# Reading a minibinder's interface with a DUF116 protein

The starting design is a 63-residue minibinder with two helices, set against a largely helical surface of a bacterial DUF116 domain-containing protein. All structures here are computed, and each reported effect comes from a model's judgment of the interface rather than from measurement.

Target: MLFSSFKKDTKEGLQRTIIRLNNGLVLREGHRTKKILLLLPHCLQIDKCDIRITHNIYNCKRCGRCEIKDLINIADEYNLNLSIATGGTLARKIVMEVRPDAIVAVACERDLSSGIVDIYPMPVIGIPNERPYGPCFNTQVDLKRVNEAILSLCKDVI

Starting design: DDPIKIYIIFYLFEAMIIIIKYDKEDDDKGKKSGKKNKKNRKKIRELLRILIRMLLKFIKKLD

Predicted structure:
Amino acid sequence: MLFSSFKKDTKEGLQRTIIRLNNGLVLREGHRTKKILLLLPHCLQIDKCDIRITHNIYNCKRCGRCEIKDLINIADEYNLNLSIATGGTLARKIVMEVRPDAIVAVACERDLSSGIVDIYPMPVIGIPNERPYGPCFNTQVDLKRVNEAILSLCKDVI
Amino acid sequence: DDPIKIYIIFYLFEAMIIIIKYDKEDDDKGKKSGKKNKKNRKKIRELLRILIRMLLKFIKKLD
């Protein structure tokens, strides 16, 4: 293990811890969240899929080979706003257009950290993606964590 | 790395943990107590939002 790799893992670990604490704080604030935006990275789409979903995620044919289908189903179930962000500039534009009460964002720890800082004071629940094949390529997300975050934000409705 | 940056991160992180513990304990009491604690909780949670933002900024600057 190289020193630079050890240092990167430590930084990522700190970011992950603070994101977890941030998420707990957002949930304790008890926002009345009528409008939730679910922001996804494009790398959740498998590389074999030729369907362009960046500008319209509902172009997805829901074949089930990646988690995009499941995330669309979650968004439909809770009537969420759902978008794919290909970078911080586009993510910021989407947030300004949608004007949500809270955001559930899926990304790596670095991008989640930057987003929390940049979108302040908008509440953000950050869910780190899983990267079994490396960064920005066929990434995955814990769908249970996404579902739980949305349920917790919606608790005043039920 | 800059020792001052590391010290600031450590101090802010410890302060944040202490304030989080206080917020969680007060929230449990708030289910039973009343309105005046709501103003204090709002102020504490705003402080926590600021601390989180500052910590993330400083950590980003670590090499």
């Amino acid at each position: 293990m190289l020193f630079s790799s050890f240092k990167k893992d430590t930084k990522e670990g700190l970011q992950r811890t603070i994101i977890r604490l941030n998420n707990g704080l957002v949930l304790r604030e008890g926002h009345r969240t009528k409008k939730i935006l679910l922001l996804l990275p494009h790398c959740l789409q498998i590389d074999k899929c030729d369907i362009r979903i960046t500008h319209n995620i509902y172009n997805c044919k829901r074949c089930g080979r990646c988690e995009i289908k499941d995330l669309i189903n979650i968004a439909d179930e809770y009537n969420l706003n759902l978008s794919i962000a290909t970078g911080g500039t586009l993510a910021r534009k989407i947030v300004m257009e949608v004007r949500p009460d809270a955001i559930v964002a899926v990304a790596c720890e670095r991008d989640l950290s930057s987003g929390i800082v940049d979108i302040y004071p908008m509440p953000v629940i950050g869910i780190p993606n899983e990267r079994p094949y490396g960064p920005c390529f066929n990434t995955q997300v814990d769908l249970k964590r996404v579902n739980e975050a949305i349920l917790s934000l919606c608790k005043d409705v039920i | 790395d800059d020792p001052i940056k590391i010290y600031i991160i450590f101090y802010l992180f410890e302060a944040m943990i202490i304030i989080i513990k206080y917020d969680k304990e007060d929230d449990d009491k708030g289910k039973k107590s009343g309105k005046k604690n709501k103003k204090n909780r709002k102020k504490i949670r705003e402080l926590l939002r600021i601390l989180i933002r500052m910590l993330l900024k400083f950590i980003k600057k670590l090499d």

Helix 2 supplies most of the contacts. Its L48, I52, L55, L56 and I59 lie along the target helix running from K11 to L25, while its R53 and K57 reach target V117. Binder R49 forms a salt bridge with target E29 and hydrogen bonds to the backbone of target P121 and M122. On helix 1, F13 and I20 cover target T17, I18 and L21, and D23 pairs with target R28. Both ends of the binder meet target K7.

Each trial changes the baseline, the best design so far, which is initially the starting design.

## Trial 1

Are E46->F, R49->I, R53->M and L56->V tolerated without loss of affinity?

Result: No, predicted affinity falls sharply, and the baseline stays. The model cannot place this variant reliably, so its contacts are unknown. All the changes lie in helix 2. Isoleucine and methionine cannot make the arginines' side-chain hydrogen bonds to the target backbone, and valine has less reach than L56 toward target I18 and I116. Any of these could contribute.

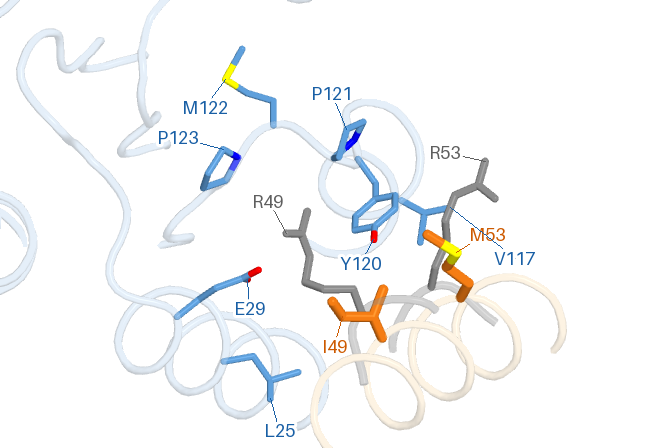
R49->I and R53->M near target E29, V117, Y120 and P121, with old side chains gray, new ones orange and target residues blue. Throughout, dashed lines are the polar contacts of just the one model drawn; a bond that most other predictions lack is treated as absent in the text.

## Trial 2

What is the expected effect of I50->F and K60->Y on binding?

Result: Essentially none is expected, and neither change is kept. On helix 2, I50 only grazes target Y120, and F50 finds no consistent partner. Y60 retains the backbone hydrogen bond to target K11, which needs no particular side chain, and adds contact with target R110 without evident benefit.

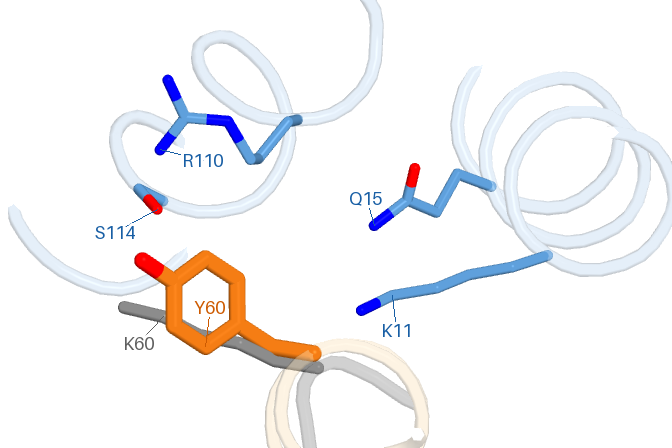
K60->Y with target K11, Q15, R110 and S114.

## Trial 3

Would I regret ordering M16->I, K24->A, E46->R and R53->K?

Result: Probably; predicted binding gets worse, so the baseline stands. Binder positions 16 and 46 remain marginal to the interface. A24 is too short to keep the lysine's hold on target R28. K53 still lies against target V117 and Y120 but drops the backbone hydrogen bond, and binder I52 loses target I18. No single cause is isolated.

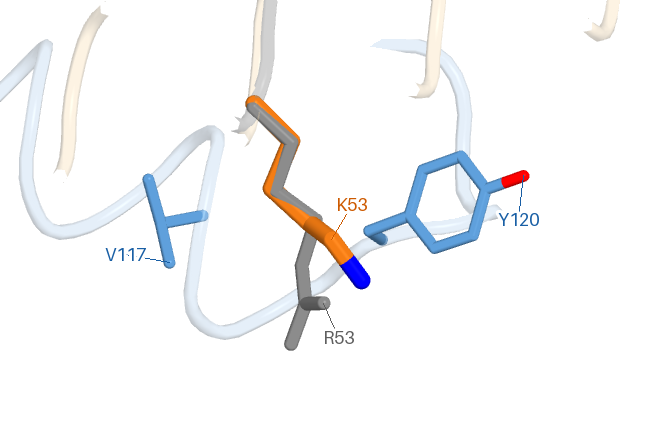
R53->K beside target V117 and Y120.

## Trial 4

Can the binder take D1->S, L48->Y, R53->E and K57->N without losing affinity?

Result: No, a large loss is predicted, and the changes are dropped. No dependable pose emerges. Serine gives up the charge that paired with target K7, and tyrosine puts a bulky ring where L48 met target L25. Binder positions 53 and 57 receive shorter polar side chains, plausibly poorer covers for nonpolar target V117.

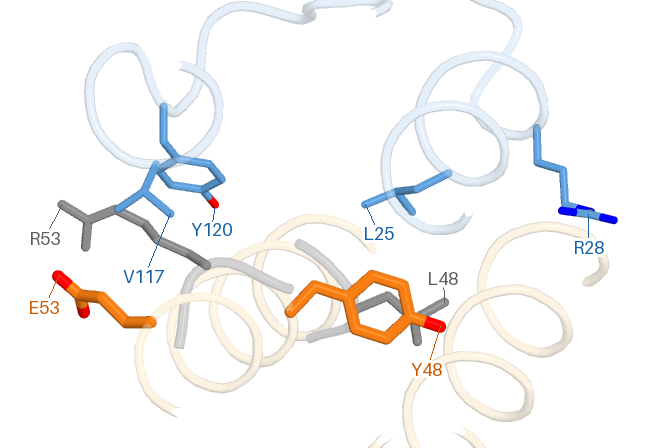
L48->Y and R53->E with target L25, R28, V117 and Y120.

## Trial 5

In short, what should F13->I and L62->G do to binding?

Result: They are expected to diminish it, leaving the baseline in place. Binder I13 keeps target I18 but loses T17. Near the binder's C-terminus, G62 no longer hydrogen bonds to target K11, perhaps because glycine loosens the tail. Helix 1 gains nonpolar contacts elsewhere, while the salt bridge from binder D1 to target K7 disappears.

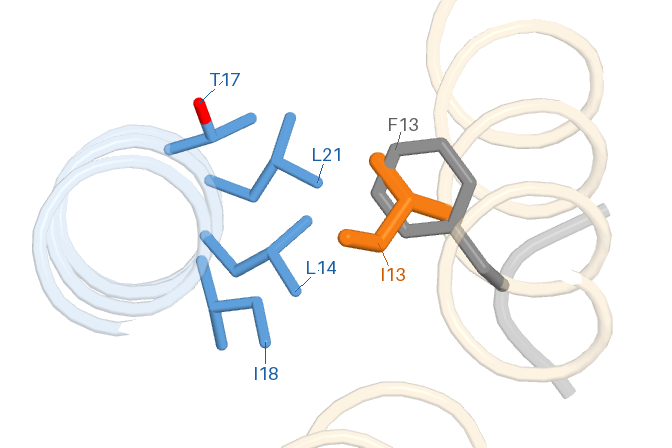
F13->I among target L14, T17, I18 and L21.

## Trial 6

Are F13->V, L48->A, R49->K and K57->I an order I would regret?

Result: Probably, since modelled binding weakens; none is carried forward. Binder V13 loses target T17, while A48 and I57 still touch target L25 and V117, respectively. K49 preserves the salt bridge to target E29 but loses L25 and the backbone bonds to P121 and M122. Charge alone does not reproduce arginine's contacts, though its share of the loss is unknown.

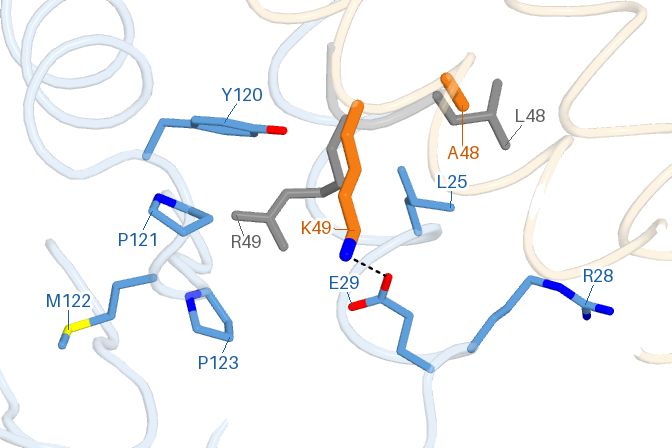
R49->K and L48->A near target L25, E29, P121 and M122.

## Trial 7

Does affinity survive D23->Q and R53->P intact?

Result: No, it is predicted to fall, and the baseline is retained. Neutral Q23 cannot form the salt bridge to target R28. Binder P53 still meets target V117 and Y120, without the arginine's hydrogen bond. Proline also lacks a backbone NH, so it may strain helix 2 in the middle of its binding face.

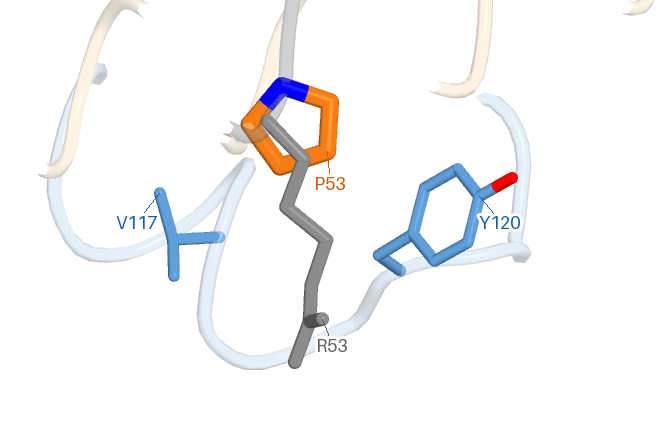
R53->P beside target V117 and Y120.

## Trial 8

How are F13->R, L48->F, I50->V and I52->T expected to affect binding?

Result: Binding is expected to weaken, so the set is discarded. The binder shifts on the target. Its F48 spreads across target I18, L21, N22 and L25, its T52 trades target N22 for V117, and its V50 has no lasting contact. Charged R13 abandons target T17 and I18. Wider contact at one position may not repay adding polar groups to a largely nonpolar face.

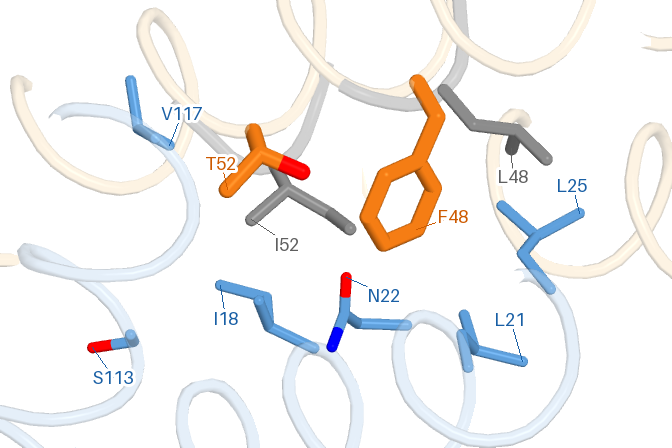
L48->F and I52->T near target I18, L21, N22 and L25, with the old binder laid onto the new pose.

## Trial 9

Would ordering F13->L, D23->Y, R53->K and K60->L be a mistake?

Result: No, predicted binding improves, and this becomes the baseline. Binder L13 holds both target T17 and I18, unlike the beta-branched isoleucine and valine tried earlier. Y23 exchanges the salt bridge to target R28 for contact with L25. K53 stays on target V117 and Y120, and L60 trades its backbone bond for a seat against target S113 and S114.

Binder I9, I17 and I20 also gain contacts along target L14, L21 and L25. Broader nonpolar coverage is a plausible explanation, but credit belongs to the whole set.

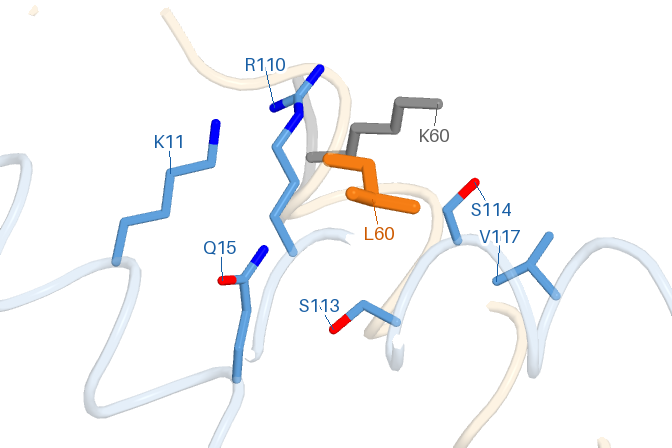
K60->L near target K11, S113, S114 and V117.

## Trial 10

Are Y23->F, K57->E, I59->T and D63->V tolerated?

Result: No, computed affinity drops steeply, and the trial 9 design remains the baseline. Binder F23 touches more of the target, from L21 to R28, and E57 still meets target V117 despite its reversed charge. T59 hydrogen bonds to target Q15 but leaves K11, while V63 loses the backbone bond to target K7. Binder L13 also loses target I18. A weaker grip near the C-terminus may contribute.

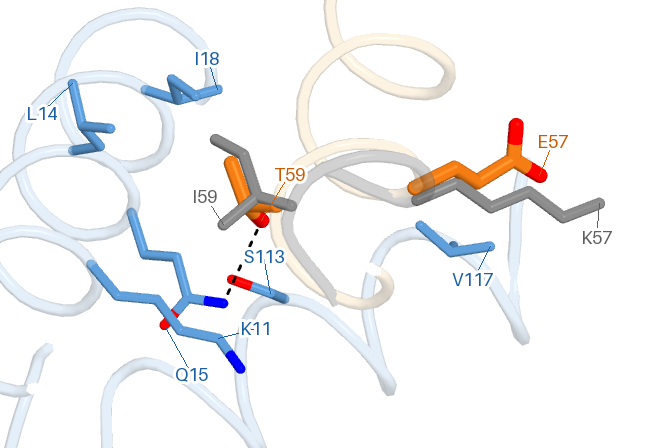
I59->T and K57->E with target K11, Q15 and V117.

## Trial 11

What is the forecast for binding with M16->L and I59->W?

Result: It is expected to be much weaker, so both changes are dropped. The variant has no trustworthy placement. In the baseline, M16 on helix 1 has no regular target partner, whereas I59 on helix 2 sits against target K11 and Q15. Tryptophan may be too large there, although an effect of L16 on the binder's fold cannot be excluded.

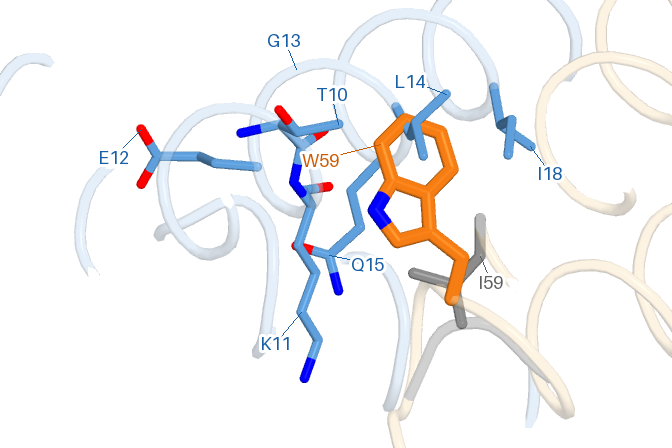
I59->W near target K11, L14 and Q15, with the variant laid onto the earlier design's pose.

## Trial 12

Would I be sorry to have ordered R45->Q and L56->Q?

Result: Probably; predicted binding is far worse, and the baseline holds. The model finds no convincing pose. Binder R45 had lain along target R28 and E29, and L56 between target I18, S113 and I116. Glutamine removes the former's charge and puts a polar amide into the latter's largely nonpolar site, where shedding water is likely to be costly.

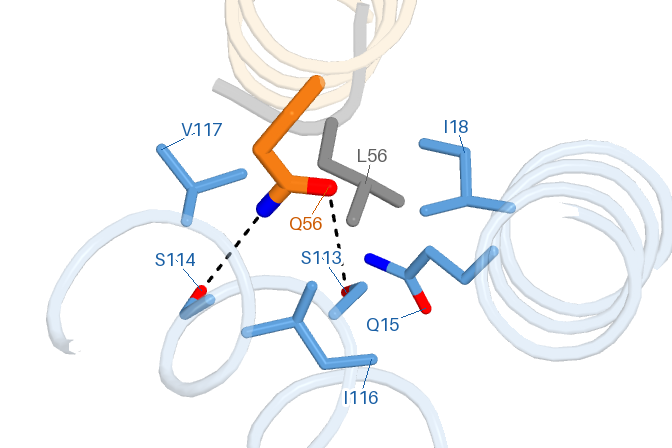
L56->Q among target I18, S113, I116 and V117.

## Trial 13

Can D1->N, K24->I, L48->M and D63->N be made at no cost to affinity?

Result: No, predicted affinity declines, and none is adopted. Binder N1 loses the salt bridge to target K7, while N63 keeps its backbone bond there and M48 stays on target L25. I24 adds target L21 and L25 to its contact with R28, but binder L13 slips from target T17 and I18 to L14. Gains at one end of helix 1 may cost contacts at the other.

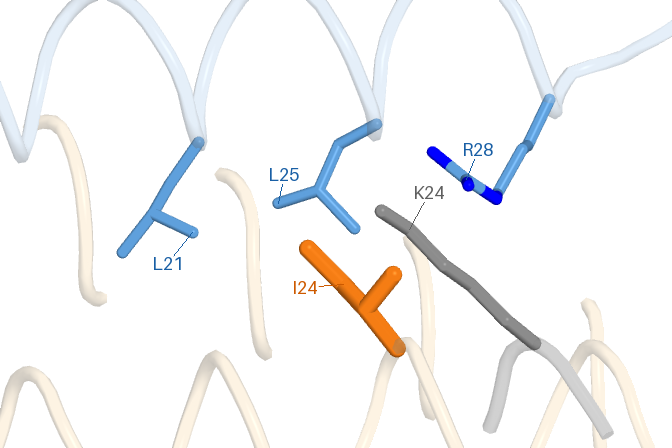
K24->I with target L21, L25 and R28.

## Trial 14

What effect should L13->Q, Y23->E, D27->E and L48->W have on binding?

Result: A large reduction is expected, so the baseline is unchanged. Polar Q13 keeps target T17 but loses I18. Binder E23 leaves target L25 to pair with R28, while binder positions 27 and 28 lose their salt bridges to that arginine. W48 still meets target L25. Reduced nonpolar coverage by helix 1 is one possible cause.

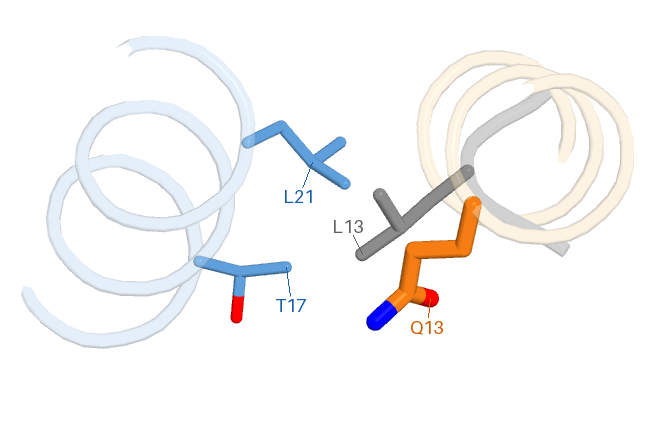
L13->Q near target T17 and L21, with the old binder laid onto the new pose.

## Trial 15

Is a design with D1->N and I50->F one I would regret ordering?

Result: No, modelled binding improves, making this the new baseline. Binder N1 gives up the salt bridge to target K7 and only brushes target M1. F50 takes over from isoleucine against target Y120, while binder R49 leaves Y120 and gains target V26. Contact between aromatic rings may help, but I50->F brought no gain in trial 2, with a different background and partner change. Neither change is tested alone.

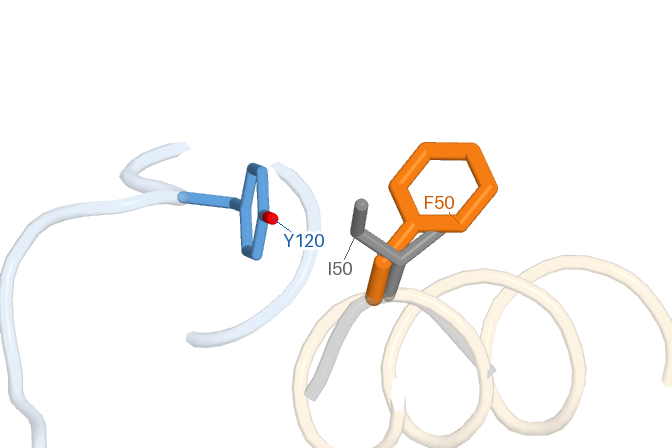
I50->F beside target Y120.

## Trial 16

Is affinity preserved with D27->E and L48->M?

Result: No, a large drop is predicted, and the trial 15 design stays as baseline. Binder E27 still pairs with target R28, and M48 still touches target L25. Elsewhere, binder L13, Y23 and D28 lose target I18, L25 and R28, respectively. The longer side chains may displace helix 1, but the contacts do not fully explain so large an effect.

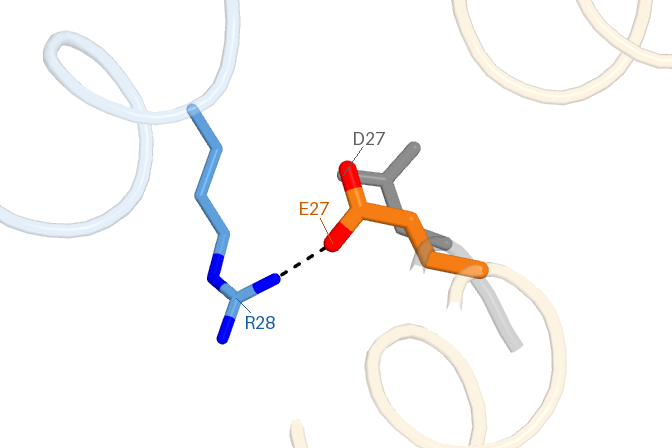
D27->E beside target R28.

## Trial 17

Briefly, what is expected of D2->N and K32->A?

Result: No appreciable effect on binding is expected, and the baseline is kept. These positions lie toward opposite ends of helix 1, and neither engages the target consistently before or after. That probably explains why removing their charges matters little.

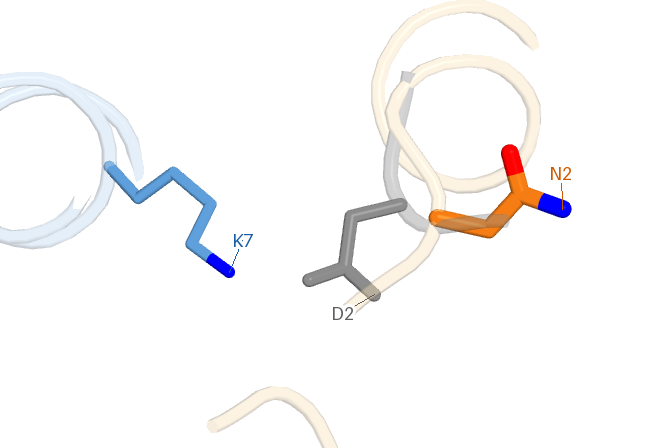
D2->N with target K7.

## The resulting design

The best design overall is that of trial 15: NDPIKIYIIFYLLEAMIIIIKYYKEDDDKGKKSGKKNKKNRKKIRELLRFLIKMLLKFILKLD

It carries D1->N, F13->L, D23->Y, I50->F, R53->K and K60->L. Its interface is predicted with confidence, and its computed binding is far better than that of the starting design.

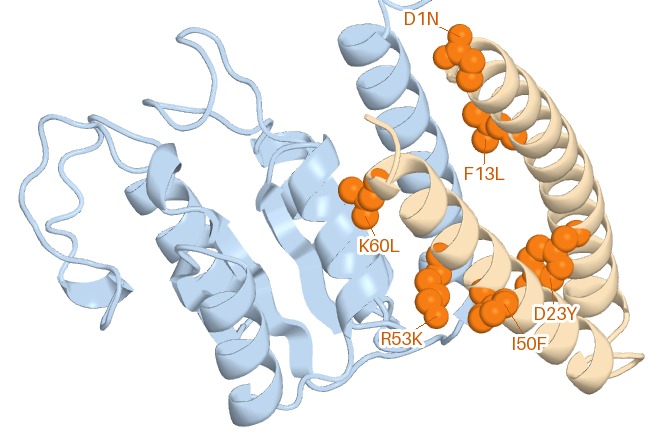
The whole final complex, with the target pale blue, the binder pale orange and side chains that differ from the start as orange spheres.

## What this target wants

The predictions favor nonpolar coverage of target L14, I18, L21 and L25 from both helices. Helix 1 supplies I9, F10, L13, I17, I20 and Y23, and helix 2 supplies L48, I52, L55 and L56. Binder I59 extends this face to target K11 and Q15, and L60 to target S113 and S114. Near target V117 and Y120, the favored design has long lysines at 53 and 57 and an aromatic ring at 50.

Charged residues suit the edge: binder D27 and D28 pair with target R28, binder R45 lies alongside, and binder R49 both pairs with target E29 and bonds to the target backbone. Charge at binder positions 1, 2 and 32 appears dispensable.

The predictions argue against polar side chains at binder positions 13, 52, 56 and 59, tryptophan at 59, proline within helix 2, and replacing R49. Every variant that replaces L48 also fares worse. Because changes always come in groups, these are inferences about individual positions, and an added contact is best judged alongside whatever the rest of the interface loses.